User: My target is ribosomal silencing factor RsfS from a Spirochaetales bacterium: MEDTSDKQQQTETNEALVQSLGVYLRDLKAKDVVVLDVRNQCSWSDWFVLATYNSQGHLRGIIDELDVWAVAQDVRLGRPKKKQVNEWMLIDWDNIVIHLFSEKARAYYELEKLWFNAPASVYTLSS

My starting nanobody, numbered sequentially, is: EVQLVESGGGLVQPGGSLRLSCAASGVTSSTYAMGWFRQAPGKGREFVATHGKLRYGDRTNYADSVKGRFTISRDNAGNSVYLQMNSLRAEDTAVYYCLFFIQPEGYRGIYNAYWGQGTQVTVSS

Computed backbone of the complex, before any changes:
Amino acid sequence: MEDTSDKQQQTETNEALVQSLGVYLRDLKAKDVVVLDVRNQCSWSDWFVLATYNSQGHLRGIIDELDVWAVAQDVRLGRPKKKQVNEWMLIDWDNIVIHLFSEKARAYYELEKLWFNAPASVYTLSS
Amino acid sequence: EVQLVESGGGLVQPGGSLRLSCAASGVTSSTYAMGWFRQAPGKGREFVATHGKLRYGDRTNYADSVKGRFTISRDNAGNSVYLQMNSLRAEDTAVYYCLFFIQPEGYRGIYNAYWGQGTQVTVSS
Repeated sequence: MEDTSDKQQQTETNEALVQSLGVYLRDLKAKDVVVLDVRNQCSWSDWFVLATYNSQGHLRGIIDELDVWAVAQDVRLGRPKKKQVNEWMLIDWDNIVIHLFSEKARAYYELEKLWFNAPASVYTLSS
Repeated sequence: EVQLVESGGGLVQPGGSLRLSCAASGVTSSTYAMGWFRQAPGKGREFVATHGKLRYGDRTNYADSVKGRFTISRDNAGNSVYLQMNSLRAEDTAVYYCLFFIQPEGYRGIYNAYWGQGTQVTVSS
């Protein structure tokens, strides 16, 4: 009942949390929302959550909503200054790392290919 | 105003070696992670190597295409990253860009990606 049981319960809780985050970002109209399970490929995080924004205003809106969501999860995220425009941003939540890309940056980096063996879940608003 | 300057590219024969360097200036806060990616003519960018979270020690990842041939390293201050490239092949020909994730001033847990202008590596006989 020791560490193995606790780790399995924590993993299942975190999996549900990250899946809800994928849905949340999709509902915020982020494009190409992908959750990568990197537990077996990466030693410094369990989950990468990838999402694409279409404007600086959209990015700020996503960050605002993520801050609200993180408070509900008892986590506080920082916020970049308005003038720090960047095409690829990371939000480090220890075992979850959120990657926010501009459309241009998402196409160029193909981050999923570096971890191509990681199980992936896709959250898109398709017709 | 963070700026990244890559250097060390050039023309080299197959089987040769090059060492790329990238220096970050204007950094006033902590660096989360750094890495290299490359872009061959007419192709998308490809991750080459990453150096992970500095607060947890040195952690590295490599693309399968370069594993065993390329080595990423950094200086102790975390403001410079290097890529030692050995056993170079024609398919390694590309513009190589360094990448830093740097915490914006006054923020925790958020990092912006910065990349440089690139340095050309050409592997040709």

Model: Every structure and binding outcome here comes from computation rather than experiment.

User: In CDR3, Phe101 rests against target Trp88 and Leu90, and Gly109 makes a backbone hydrogen bond with target Asp92. Are F101R and G109S tolerated without loss of affinity?

Model: No, predicted affinity drops, and the mutant has no reliable pose. Arginine may put a charge against a hydrophobic patch, though either swap could be responsible.

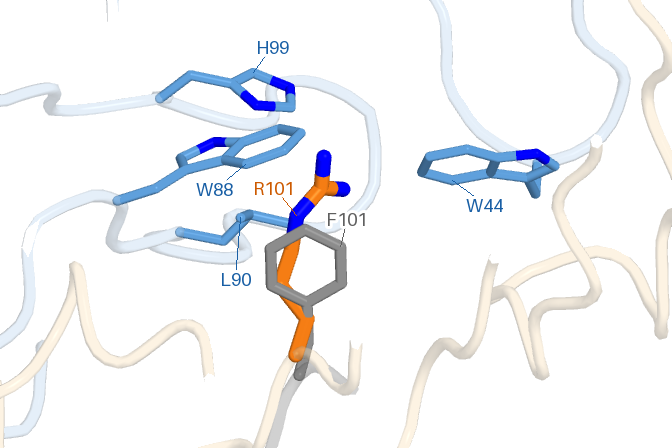
F101R near target Trp88 and Leu90, with the old side chain gray, the new one orange and target residues blue. Throughout, dashed lines are the polar contacts of just the one model drawn; the text counts only contacts that most of the models share.

User: Before I order Y56D with G109P, does it hurt binding? Tyr56 in CDR2 grazes target Asp94, and Gly109 has that backbone bond.

Model: Yes, modelled binding suffers, with no convincing placement. Proline lacks a backbone NH for hydrogen bonding, and aspartate could repel target Asp94. The starting design remains the running best.

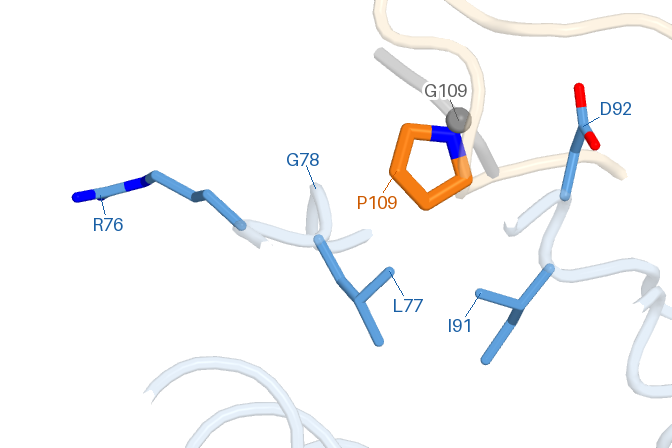
G109P near target Ile91 and Asp92.

User: Tyr32 in CDR1 lies against target Leu90 and Asp92, and Asn112 in CDR3 against target Asn86. Y32F plus N112D: good idea or bad?

Model: Good idea: predicted affinity rises, making this the running best. Phe32 keeps both contacts and adds target Trp44, which binder Thr50 also reaches. Asp112 stays against target Asn86. The less polar ring may suit these surroundings, but neither swap is tested alone.

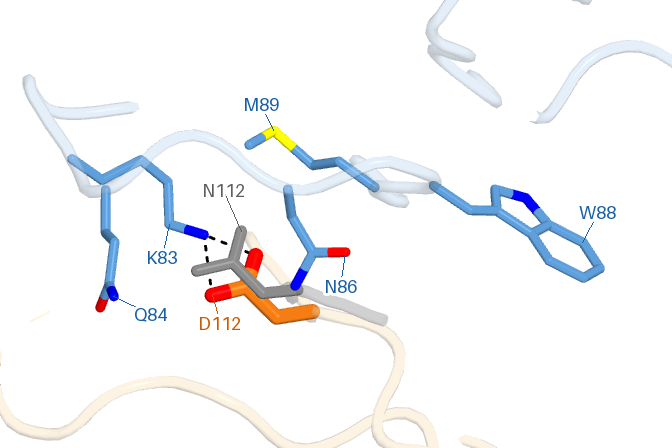
N112D near target Gln84 and Asn86.

User: Gly52 in CDR2 brushes target Ser43 and Trp44, while Asp112 meets target Asn86. Report the expected outcome of G52D with D112R.

Model: Likely much weaker than the running best, with no dependable pose. Position 52 may lack room for a side chain, and the charge reversal at 112 could also cost.

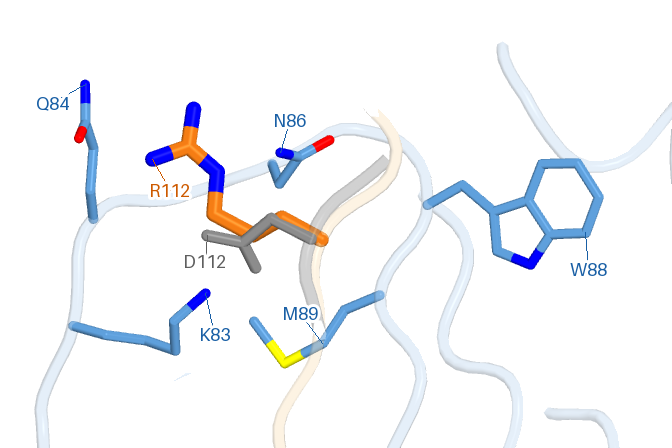
D112R near target Lys83 and Asn86.

User: In CDR2, Lys53 grazes target Asp92, Leu54 has no stable contact and Tyr56 leans on target Trp44. Gly109 still bonds to target Asp92. Is binding gained or reduced with K53R, L54R, Y56G and G109Y?

Model: Gained, by a large predicted margin, and all four carry forward. Arg54 forms salt bridges with target Asp92 and Asp94 and hydrogen-bonds to the backbone of target Trp44 and Asp94. Tyr109 keeps the backbone bond while settling against target Val75, Arg76, Leu77 and Trp93. Arg53 and Gly56 make no lasting contact, so charge pairing and a covered hydrophobic patch are the likeliest reasons.

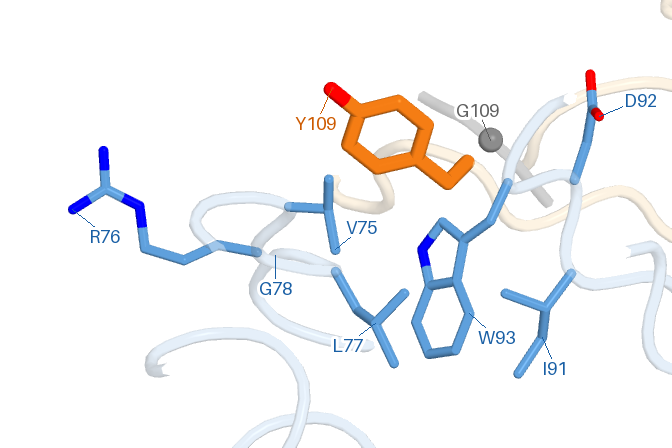
G109Y among target Val75, Arg76, Leu77 and Trp93.

User: In CDR3, Gly106, Arg108, Tyr111 and Ala113 make backbone bonds with target Arg79, Leu77, Leu90 and Trp88, respectively. I need to at least match the running best. Does a mutant with G106V, R108N, Y111K and A113Y clear that bar?

Model: No, it is predicted to fall far short, in a different pose. Val106 and Lys111 lose contact, Asn108 only skims the target, and Tyr113 lies against target Trp88, Leu111 and Leu114. All four backbone pairings disappear, suggesting that they anchor the loop.

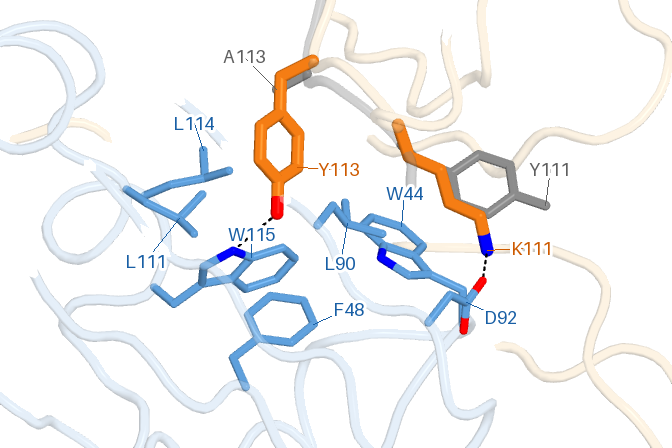
A113Y and Y111K, with target Leu90, Leu111 and Leu114.

User: Gly52 just reaches target Trp44. Arg55, also in CDR2, touches target Trp44 and Ser45, salt-bridges to Asp46 and hydrogen-bonds to Asn95. Are G52I and R55K tolerated?

Model: No, computed affinity falls sharply and no clear pose emerges. Lysine keeps the charge, so I suspect that branched isoleucine distorts the loop.

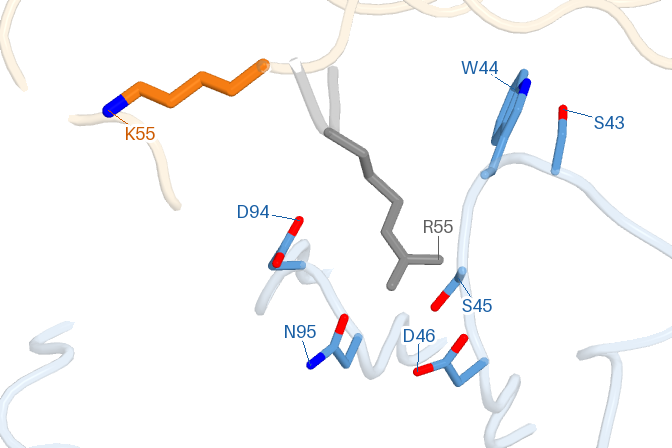
R55K near target Trp44, Asp46 and Asn95.

User: Would G52I with G57I hurt binding? Gly52 is at the edge of target Trp44, and Gly57 has no steady partner.

Model: Yes, severely in the prediction, which again finds no credible pose. With so little contact to lose, the cause may be loop shape, since glycine allows backbone angles that isoleucine resists.

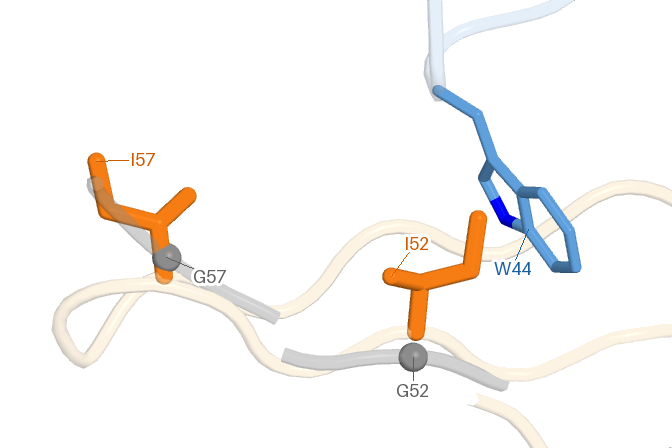
G52I and G57I, with target Trp44.

User: Gly57 is free of the target, Glu105 in CDR3 brushes target Lys81, Tyr109 covers the target's Val75 patch, and Asp112 meets target Asn86. G57S, E105D, Y109G and D112N: good idea or bad?

Model: Bad idea; predicted binding drops. Ser57 and Asp105 have no stable contacts, while Asn112 adds a bond to the backbone of target Gln84. Gly109 keeps its backbone bond but uncovers the patch, and binder Arg54 trades its salt bridge with target Asp92 for one with Asp46. The missing ring is a plausible cause.

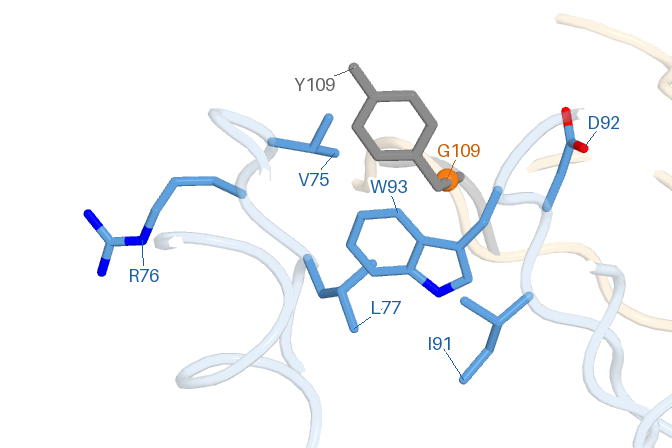
Y109G near target Val75, Leu77 and Trp93.

User: Arg55 pairs with target Asp46, Tyr107 in CDR3 rests on target Arg79 and Pro80, Tyr109 covers its patch, and Tyr111 touches target Leu90 and Asp92. What is expected of R55L, Y107Q, Y109W and Y111F?

Model: Likely far weaker binding than the running best, without a trustworthy pose. Changing three tyrosines may disturb the fit of CDR3, but blame cannot be assigned among four swaps.

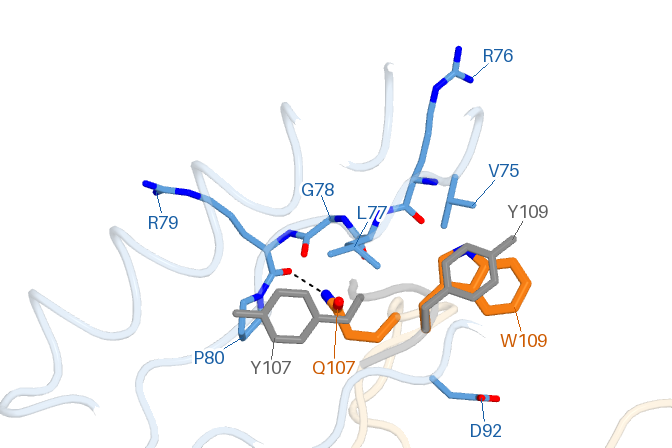
Y109W and Y107Q near target Leu77, Arg79 and Pro80.

User: Arg59 in CDR2 lies along target Ser43 and Trp44, and Tyr107 against target Arg79 and Pro80. Is binding gained or reduced with R59F and Y107P?

Model: Greatly reduced, by prediction, and the mutant cannot be placed with confidence. Proline removes the aromatic ring and may kink CDR3, while phenylalanine gives up arginine's ability to hydrogen-bond.

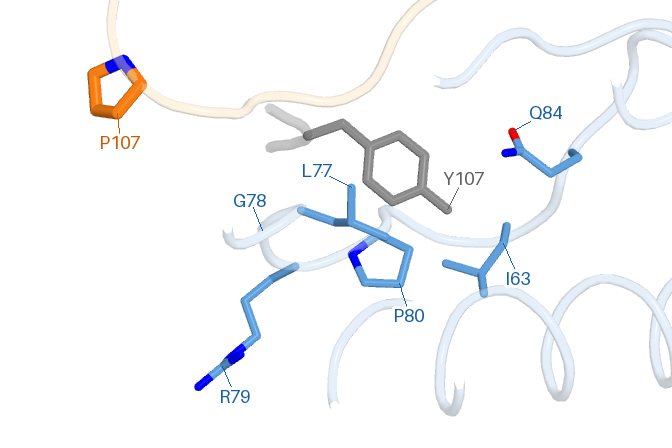
Y107P near target Arg79 and Pro80.

User: Arg54 bridges target Asp92 and Asp94, and Tyr109 contacts target Val75, Arg76, Leu77 and Trp93. Does R54K with Y109M at least match the running best?

Model: No, its predicted binding falls short. Lys54 preserves the salt bridges and hydrogen bonds, while Met109 keeps its neighbors except target Arg76. A flexible chain may cover this patch less well than a flat ring, though the lysine could contribute.

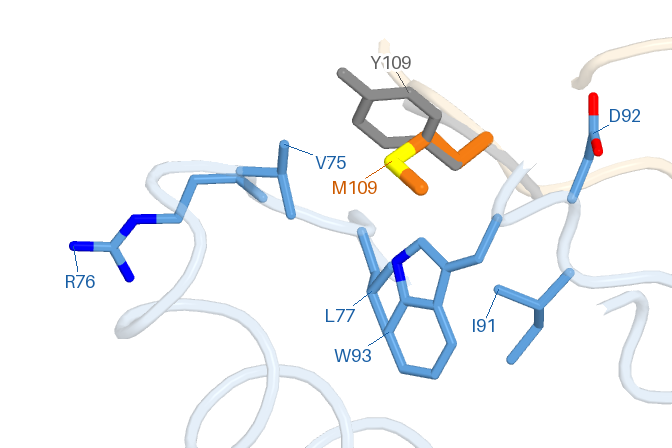
Y109M near target Val75, Leu77 and Trp93.

User: Arg108 bonds through its backbone to target Leu77. Tyr111 does so to target Leu90 and also leans on Asp92. Are R108Y and Y111W tolerated?

Model: No, much of the predicted affinity is lost, and no pose is convincing. Bulkier rings could hinder the close approach that backbone pairing needs.

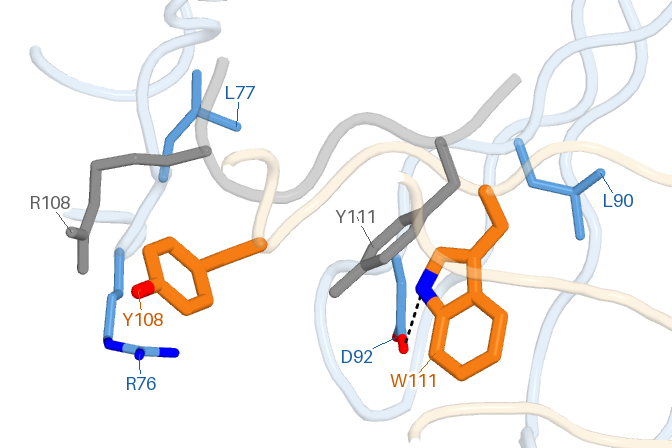
Y111W and R108Y near target Leu77, Leu90 and Asp92.

User: Before I order G106V with Y111F, does it hurt binding? Gly106 pairs with the backbone of target Arg79, and Tyr111 with that of target Leu90.

Model: Yes, modelled binding suffers badly. Phe111 keeps its backbone bond and touches target Leu90 and Asp92, but Val106 loses contact. The loop may need glycine's flexibility there, although the missing tyrosine hydroxyl could matter too.

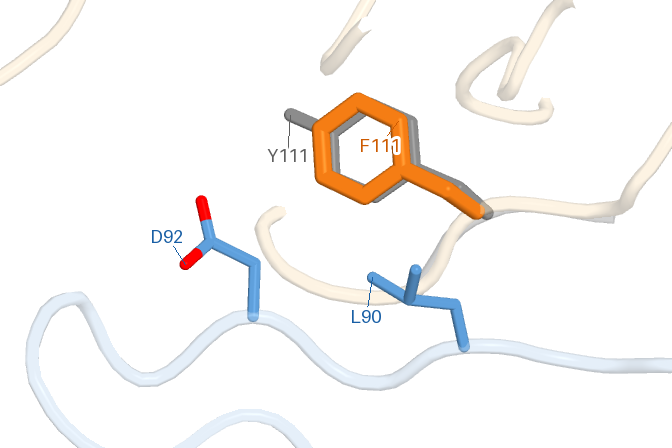
Y111F beside target Leu90 and Asp92.

User: Tyr111 pairs with target Leu90, and Ala113 nestles against target Trp88, with backbone bonds to it and Asn86. Y111R plus A113N: good idea or bad?

Model: Bad idea; computed binding drops. The pose changes, and neither new residue holds a contact. These polar side chains probably suit the hydrophobic face of that target strand poorly.

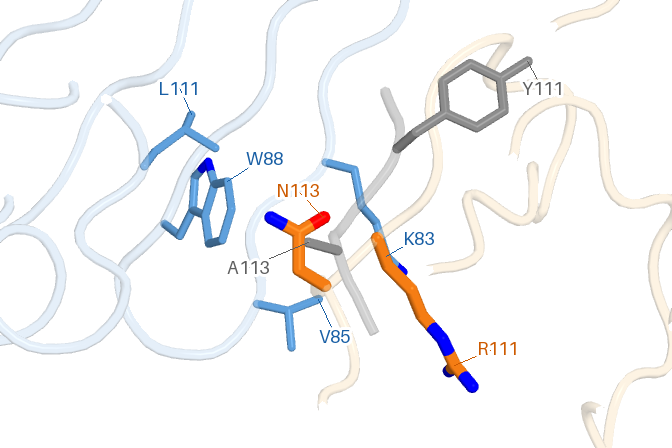
Y111R and A113N, with target Val85 and Trp88.

User: Arg55 contacts target Trp44, Ser45, Asp46 and Asn95, and Tyr111 contacts target Leu90 and Asp92. Report the expected outcome of R55K with Y111W.

Model: Likely much impaired relative to the running best. Lys55 moves to a salt bridge with target Asp94. Trp111 keeps the backbone bond, but binder Phe32 loses target Asp92. The larger ring may crowd that spot, though the contacts hardly explain so large a drop.

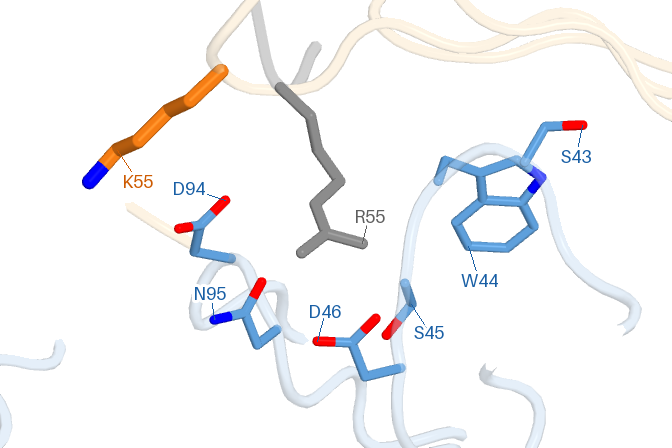
R55K near target Asp46 and Asp94.

User: Ala33 in CDR1 touches target Trp44, and Arg55 has those same contacts around target Asp46. Is binding gained or reduced with A33L and R55K?

Model: Gained, in the prediction, so this becomes the running best. Leu33 stays against target Trp44, while Lys55 has no steady partner. Binder Arg59 and Asn61 gain hydrogen bonds to the backbone of target Ser43 and Gln41, respectively. Leucine may cover the tryptophan more fully. Arg55's salt bridge appears dispensable here, which points toward G52I and Y111W in the earlier R55K mutants.

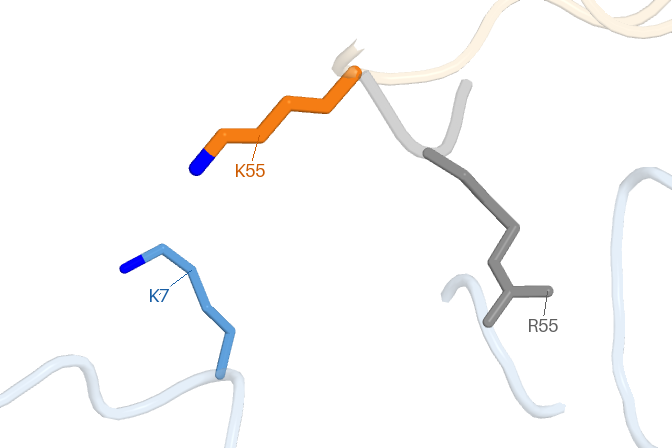
R55K, with target Lys7.

User: Which design is best overall, and what does this target want?

Model: The best carries Y32F, A33L, K53R, L54R, R55K, Y56G, G109Y and N112D. It is predicted to bind far better than the start, with moderate confidence in its interface.

Its sequence is: EVQLVESGGGLVQPGGSLRLSCAASGVTSSTFLMGWFRQAPGKGREFVATHGRRKGGDRTNYADSVKGRFTISRDNAGNSVYLQMNSLRAEDTAVYYCLFFIQPEGYRYIYDAYWGQGTQVTVSS

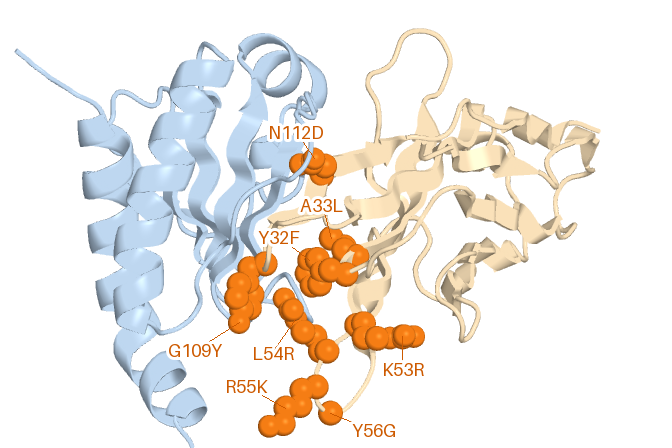
The final complex, with the target pale blue, the binder pale orange and changed side chains as orange spheres.

The predictions favor a CDR3 that pairs backbone to backbone with target Leu77, Arg79, Trp88, Leu90 and Asp92. Along it, they favor tyrosine at binder position 109 over target Val75, Leu77 and Trp93, Tyr107 against target Pro80, and Phe101 and small Ala113 against target Trp88. Elsewhere, they favor hydrophobic side chains at binder positions 32 and 33 around target Trp44, and a positive one at 54, arginine in the best design, between target Asp92 and Asp94.

They argue against replacing binder Gly52, Gly106 or Tyr111, or putting proline at 107 or 109, since every such mutant fares worse. Because the swaps all come in groups, these preferences for individual positions remain inferences.